# Minibinder changes against a Pseudomonas carbohydrate-binding module

The target was a glycosyl hydrolase family 98 putative carbohydrate-binding module domain-containing protein from an unclassified Pseudomonas.

Target sequence: MNTKLIDETTFDEEEWNGWYADSAYPMEIVKQGSRYYAQPGPTSPSAIAVLTKHFSLKHGEEHLFQLRYKATVDAWYTLYFDQRTLTSVELKKTSEATISVPFKLVESEGGPGSLRIQIQPPPDSRNDAVAIDTLYLAAVSR

Starting binder sequence: MTPEEKEISWQAQALVPMGLHALKLLKNANDAQAREFKRQIEEALDNVAKGLDLAEAAETLYKVFWAVKKR

Backbone model:
Amino acid sequence: MNTKLIDETTFDEEEWNGWYADSAYPMEIVKQGSRYYAQPGPTSPSAIAVLTKHFSLKHGEEHLFQLRYKATVDAWYTLYFDQRTLTSVELKKTSEATISVPFKLVESEGGPGSLRIQIQPPPDSRNDAVAIDTLYLAAVSR
Amino acid sequence: MTPEEKEISWQAQALVPMGLHALKLLKNANDAQAREFKRQIEEALDNVAKGLDLAEAAETLYKVFWAVKKR
């Protein structure tokens, strides 16, 4: 099994690397020690995090998307490609974890599209309740 | 469908697993609060399936799921 890196975002030096926030839920990058995290900003009306990035991916090719994060509460994680839900699962609170989502695009989905992550902690959570350290996308071949 | 309507629809559909998880957590609960949570979730899931009141359904699934988790 071989992986080919398509994209890796660590938010180092406050770089978004093409990820952008939903205007309803402003995001910020914060430095904590030597690491950078993307999290809801101080002006956001809630601790919901939504980030989107555009990619041009091949249908039929296996892909792997990884989210590395920390969380002081449980939260709900949804990953979309365009209009299709790739996963919708609970994240458990943790000092650090990586969750991996393998996916394959059907023929009608190949080419330009978007990945969107959405993380929904409980209502009234602090804006730093879930913080994203790394977003990683690769193609996987046999 | 407008782009906004498509986004609301697929966002609400993505929360169906959240609603189903809440019903699983409630399956053996029979108090008045649990019955009301079940009613709200079932109505929201039905609305998602019918494509009705999708923004309200999504908000209900989100808020009620976390209320169930606090029990």

All structures and binding outcomes were computed from models of the complex, not measured.

## Helix 1 beside the target's Trp76

The first candidate changed histidine 21 to lysine in binder helix 1, where the histidine lay against the target's Trp76. Its predicted grip was tighter than before, and it became the working design. Lys21 kept that contact and formed a salt bridge with the target's Glu90. A long chain ending in a positive charge probably suited an aromatic ring with an acid nearby.

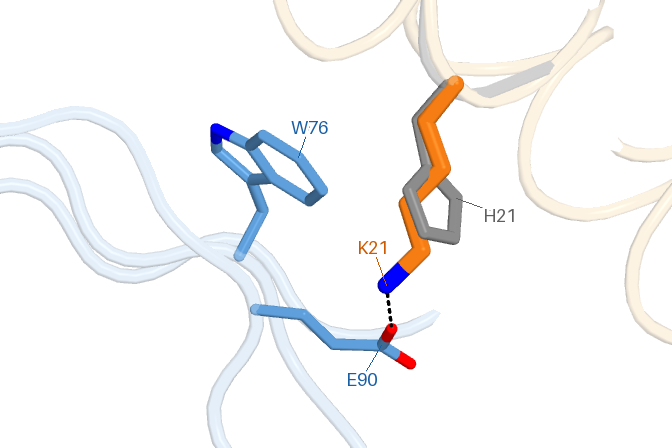
Histidine 21 to lysine near the target's Trp76 and Glu90, with the old side chain gray, the new one orange and target residues blue. Each close-up shows one of several predicted models, with close polar atoms joined by dashes; some don't hold up in repeat predictions, and the text doesn't count them.

The next candidate changed methionine 18 to leucine and lysine 21 to asparagine, both at residues touching the target's Trp76. With these changes, the complex was predicted to be far less stable. No reliable binding arrangement emerged. Asparagine cannot form a salt bridge, and branched leucine may have fitted the ring less well than flexible methionine.

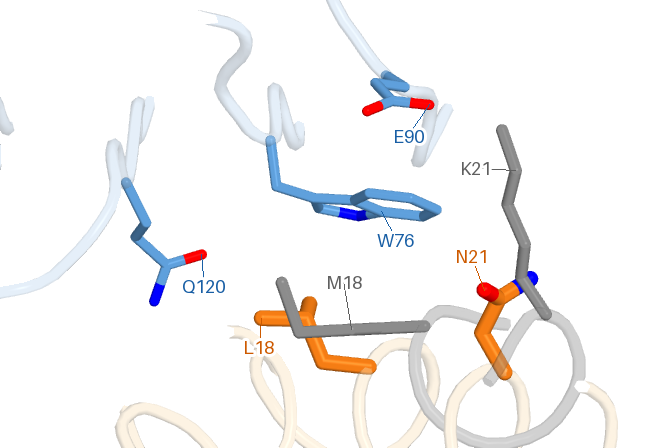
Lysine 21 to asparagine and methionine 18 to leucine, with the target's Trp76, Glu90 and Gln120.

Leucine 15 to tyrosine was then paired with methionine 18 to tyrosine. Leu15 had grazed the target's Trp76, Thr78 and Gln120, beside the contact made by Met18. Against the working design, predicted binding was much weaker. The binder's placement was uncertain, and the added rings may have crowded the target's strands.

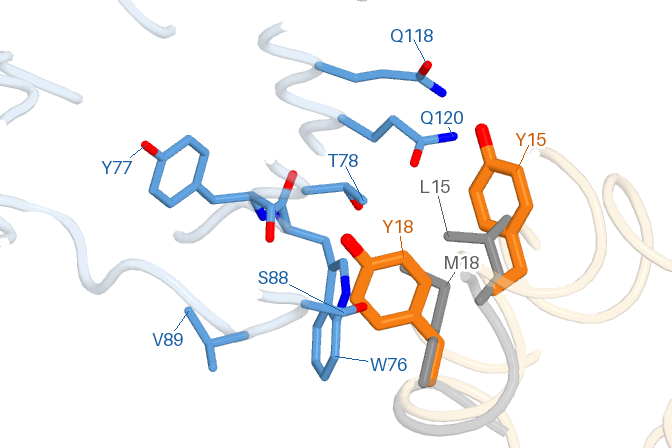
Methionine 18 to tyrosine and leucine 15 to tyrosine, overlaid on the earlier pose near the target's Trp76, Thr78 and Gln120.

## Helices 1 and 3 along the target's strands and loops

One candidate combined lysine 6 to tyrosine in helix 1 with phenylalanine 65 to methionine and lysine 69 to serine in helix 3. On the target, Lys6 had brushed Gln83, Phe65 had rested against Trp76, and Lys69 had formed salt bridges with Asp74 and Glu90. Under these changes, modelled binding was far worse. The model gave no dependable contacts, but losing an aromatic ring and a paired charge could both have contributed.

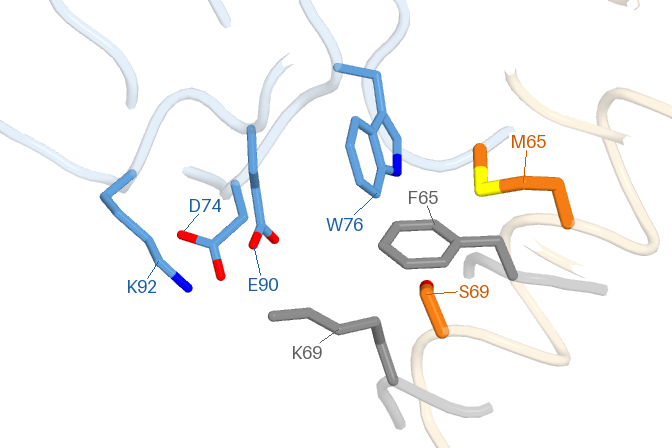
Lysine 69 to serine and phenylalanine 65 to methionine, with the target's Asp74, Trp76, Glu90 and Lys92.

Another changed glutamine 11 to leucine, lysine 69 to glutamine and lysine 70 to alanine. Gln11 had lightly touched the target's Tyr80, Arg116 and Gln118, while the lysines had paired with its Asp74, Glu90 and Asp124. Relative to the working design, the predictions strongly disfavored complex formation. The binder found no clear position, plausibly because those acids had lost positive partners.

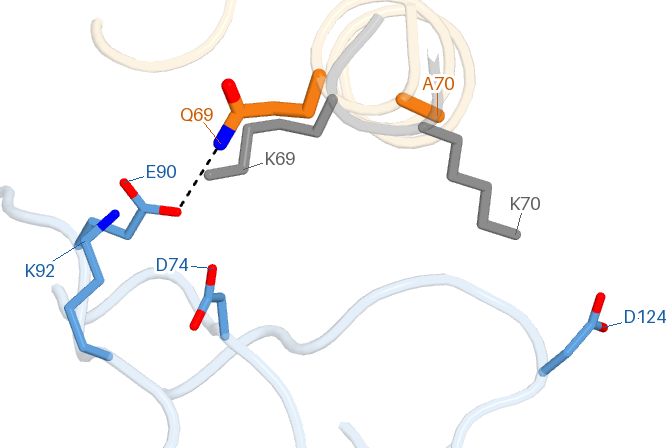
Lysine 69 to glutamine and lysine 70 to alanine, with the target's Asp74, Glu90 and Asp124.

Alanine 14 to serine came next, with lysine 63 to tryptophan and phenylalanine 65 to lysine. Ala14 had contacted the target's Tyr80 and hydrogen-bonded through its backbone to Ser88. Lys63 had skimmed the target's Pro123, and Phe65 had met its Trp76. This candidate was predicted to be much the weaker binder. Its docking was unresolved, although replacing a ring with a charge may have spoiled the packing at position 65.

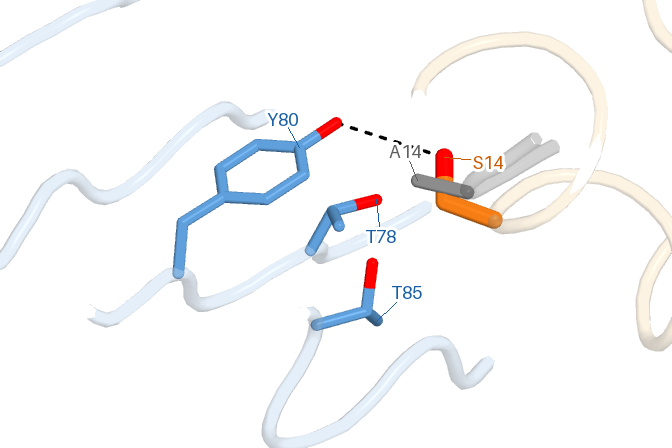
Alanine 14 to serine, with the target's Thr78, Tyr80 and Thr85.

Proline 17 to glycine was tested alone, at a helix 1 residue that sat against the target's Ser88. The predicted grip was far looser than before. Gly17 lost that contact and only grazed the target's Trp76. Glycine probably left a gap and may have made the helix too flexible.

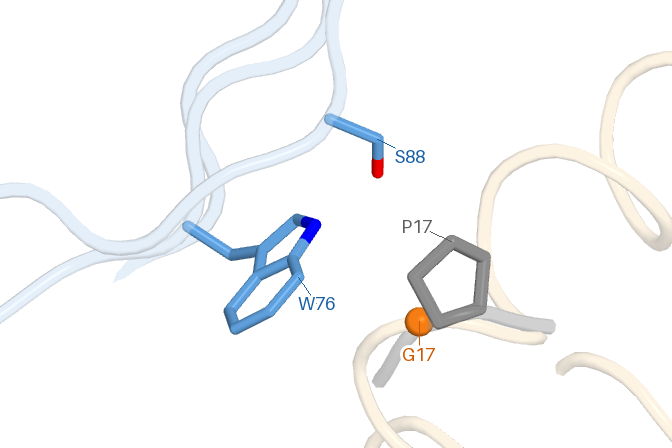
Proline 17 to glycine, with the target's Trp76 and Ser88.

Glutamine 11 to methionine was combined with tryptophan 66 to isoleucine. Gln11 had made only light contacts, whereas Trp66 had covered the target's Asp74, Ala75 and Pro121 through Pro123. With both changes, the computed complex was much less stable. No trustworthy arrangement was found. Prolines stack well against aromatic rings, so isoleucine was probably a poor substitute.

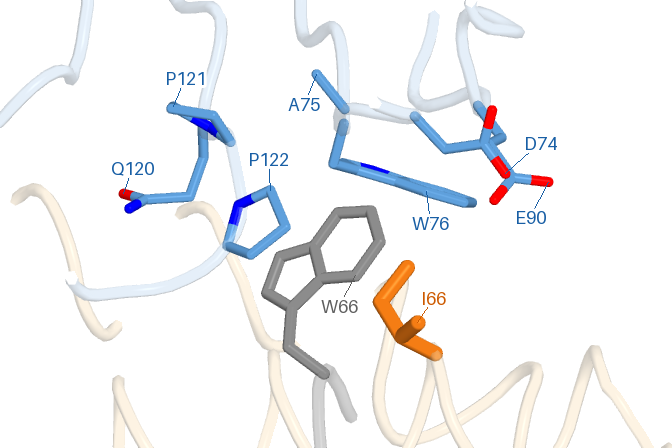
Tryptophan 66 to isoleucine, with target residues including Asp74, Ala75, Pro121 and Pro122.

The following candidate changed alanine 14 to serine and tryptophan 66 to tyrosine, at the contacts with the target's Tyr80 and proline loop, respectively. Compared with the working design, predicted binding was weaker. Ser14 added a hydrogen bond to the target's Tyr80. Tyr66 kept the proline contacts and hydrogen-bonded to the backbone of the target's Trp76 and Gln120, but no longer covered Asp74 and Ala75. The new bonds may not have repaid the lost coverage.

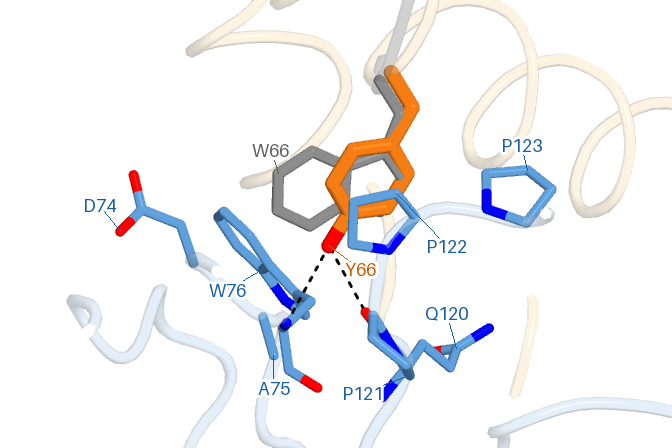
Tryptophan 66 to tyrosine, with target residues including Asp74, Ala75, Trp76 and Gln120 through Pro123.

Proline 17 to glutamate was tested with tyrosine 62 to tryptophan. Pro17 had touched the target's Ser88. Tyr62, in helix 3, had lain against the target's Ile48, Gln120 and Pro123 and hydrogen-bonded to its Pro121 backbone. Under this pair, predicted binding was much worse. Both positions kept their contacts and Trp62 also reached the target's Pro122, but binder Lys69 lost its salt bridge to Asp74. These modest differences did not clearly explain so large a decline.

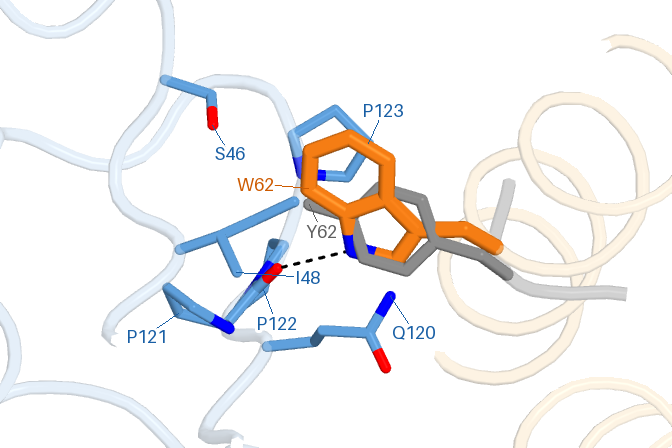
Tyrosine 62 to tryptophan, with target residues including Ile48 and Gln120 through Pro123.

## Helix 1 near the target's Tyr80

Tryptophan 10 to arginine was paired with leucine 52 to glutamate. Trp10 had contacted the target's Tyr80, Asp82 and Gln83, while Leu52 occupied a binder loop without lasting target contacts. The pair was predicted to favor complex formation, and this candidate became the working design. Arg10 stayed against the target's Tyr80 and Gln83 and hydrogen-bonded to its Asp82 backbone, despite approaching the positive Arg116. Glu52 remained out of contact. Either the new bond or a more polar loop could have helped.

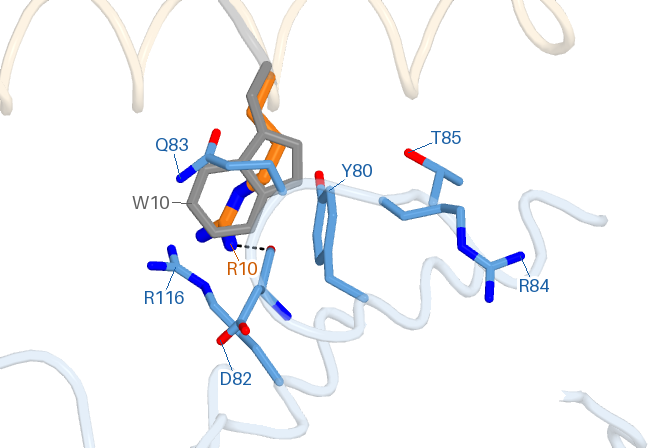
Tryptophan 10 to arginine, with target residues including Tyr80, Asp82, Gln83 and Arg116.

The next candidate changed arginine 10 to tryptophan, proline 17 to glycine and glutamate 42 to leucine. Arg10 and Pro17 had held the contacts just described, and Glu42, in helix 2, had none that persisted. Versus the working design, this was predicted to be a far weaker binder. Trp10 touched the target's Tyr80 and Gln83 without bonding to Asp82, Gly17 again left Ser88, and Leu42 stayed clear. Glycine 17 was the likeliest cause, given its effect alone.

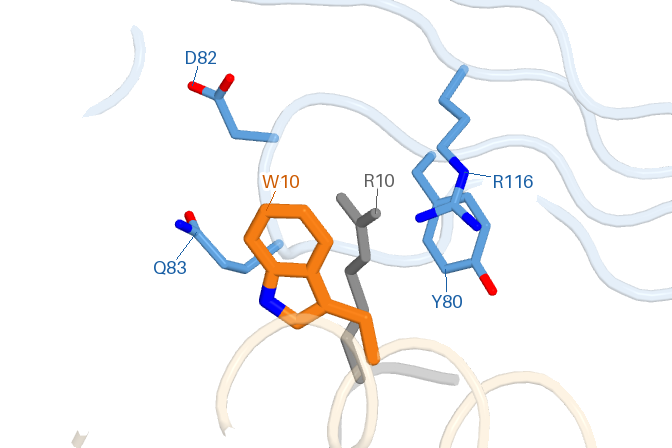
Arginine 10 to tryptophan, with the target's Tyr80, Asp82, Gln83 and Arg116.

Arginine 10 to tryptophan was also combined with serine 9 to arginine and leucine 15 to glycine. Ser9 had made no lasting contact, Arg10 had sat by the target's Tyr80, and Leu15 had skimmed its strands. The predicted grip was far tighter, and all three changes entered the working design.

Trp10 now lay against the target's Tyr80, Gln83 and Arg116, with hydrogen bonds involving its own backbone to Tyr80 and the target's backbone at Asp82. Arg9 brushed the target's Gln83, and Gly15 made no sustained contact. Binder Glu7 and Gln11 gained contacts with the target's Tyr25, while Ala14 lost its hold on Tyr80, Thr85 and Ser88. Removing the leucine may have let helix 1 settle differently, although no change was isolated.

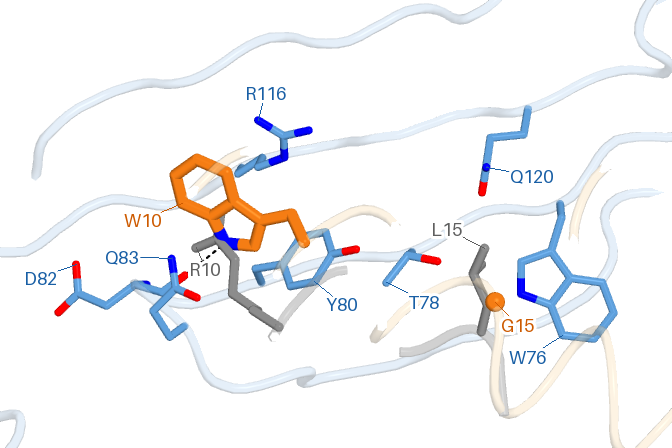
Arginine 10 to tryptophan and leucine 15 to glycine, with target residues including Trp76, Thr78, Tyr80 and Arg116.

## The aromatic contacts and their margins

Leucine 20 to lysine altered a helix 1 position with no persistent target contact. With this change, the complex was predicted to be about as stable as before, and it was not kept. Lys20 also stayed clear of the target, which probably explained the tolerance.

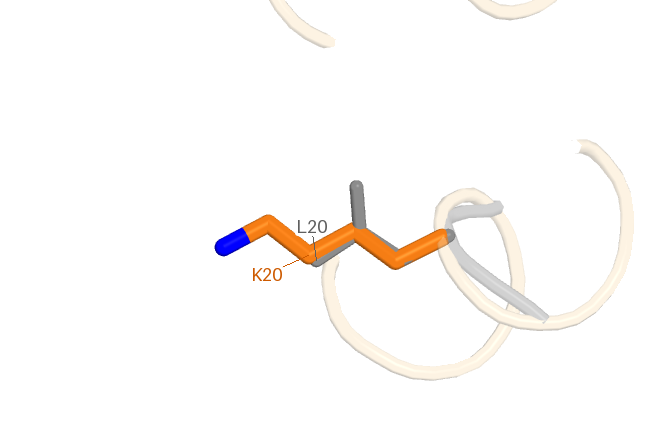
Leucine 20 to lysine, with no target residue near enough to be drawn.

Phenylalanine 65 to asparagine replaced the ring adjoining the target's Trp76. Against the working design, computed binding was weaker. Asn65 made no lasting contact, and binder Gln13 lost a hydrogen bond to the target's Thr85. Binder Lys21 recovered its salt bridge to Glu90, which had lapsed, but this apparently did not offset the missing aromatic packing.

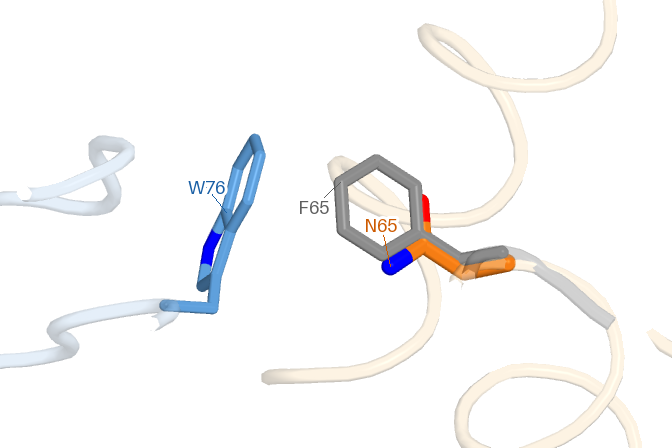
Phenylalanine 65 to asparagine, with the target's Trp76.

Another candidate changed lysine 6 to leucine, proline 17 to valine and lysine 70 to arginine. On the target, Lys6 had grazed Gln83, Pro17 now touched both Trp76 and Ser88, and Lys70 had paired with Asp124. Under these changes, predicted binding was essentially unaffected, and the working design stood. Leu6 rested more fully against Gln83, while Val17 and Arg70 preserved the earlier contacts. Compact nonpolar bulk at 17 and a positive charge at 70 seemed sufficient.

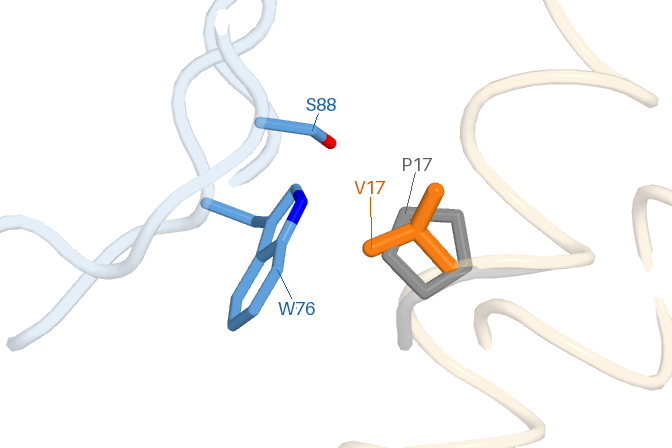
Proline 17 to valine, with the target's Trp76 and Ser88.

Tryptophan 10 to isoleucine was tested with glutamine 13 to tyrosine and lysine 69 to tyrosine. Trp10 and Gln13 had both engaged the target's Tyr80 and Gln83, Gln13 had also bonded to Thr85, and Lys69 had paired with Glu90. Relative to the working design, the model disfavored complex formation. Ile10 lost the target's Asp82 and Gln83, Tyr13 fell out of contact, and binder Gln11 and Pro17 also lost interactions. Tyr69 hydrogen-bonded to the target's Asp74, Glu90 and Lys92, but the losses along helix 1 probably outweighed this.

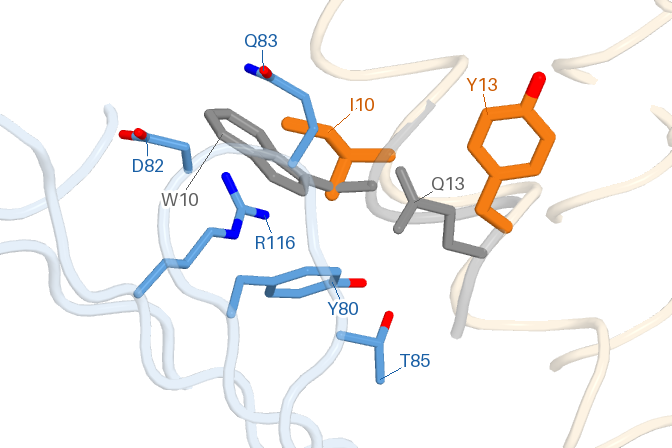
Tryptophan 10 to isoleucine and glutamine 13 to tyrosine, with the target's Tyr80, Asp82, Gln83, Thr85 and Arg116.

## The overall interface

The best design carried serine 9 to arginine, leucine 15 to glycine, histidine 21 to lysine and leucine 52 to glutamate, with Trp10 restored. It was predicted to bind far better than the starting design, through a confidently modelled interface.

Final binder sequence: MTPEEKEIRWQAQAGVPMGLKALKLLKNANDAQAREFKRQIEEALDNVAKGEDLAEAAETLYKVFWAVKKR

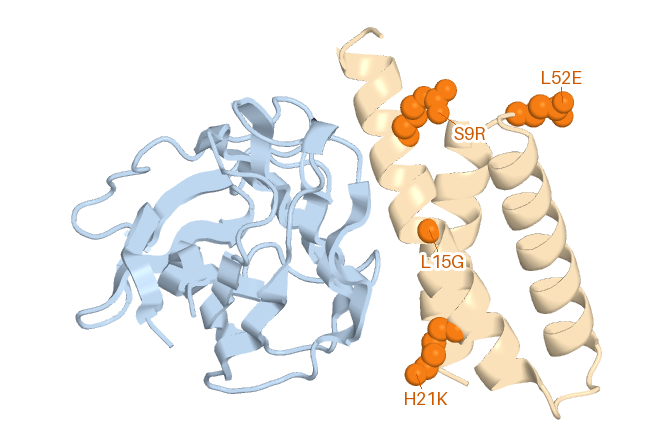
The final complex, with the target pale blue, the binder pale orange and side chains differing from the start as orange spheres.

The predictions favored surrounding the target's Trp76 with binder Met18, Lys21, Phe65 and a compact residue at 17, either proline or valine. They favored aromatic Tyr62 and Trp66 against the target's proline loop, and positive side chains at 69 and 70 facing its Glu90 and Asp124. Along helix 1, the best model placed Trp10 by the target's Tyr80, although arginine also served there in an earlier design. It paired Glu7 with the target's Arg116, used Gln11 and Gln13 for hydrogen bonds, and left position 15 small.

The clearest changes to avoid were glycine at 17 and asparagine at 65, each unfavorable alone. Bulky rings at 15 and 18, smaller residues at 66 and neutral replacements at 69 and 70 also appeared in candidates predicted to bind worse, but only in combinations, so their individual costs remained uncertain.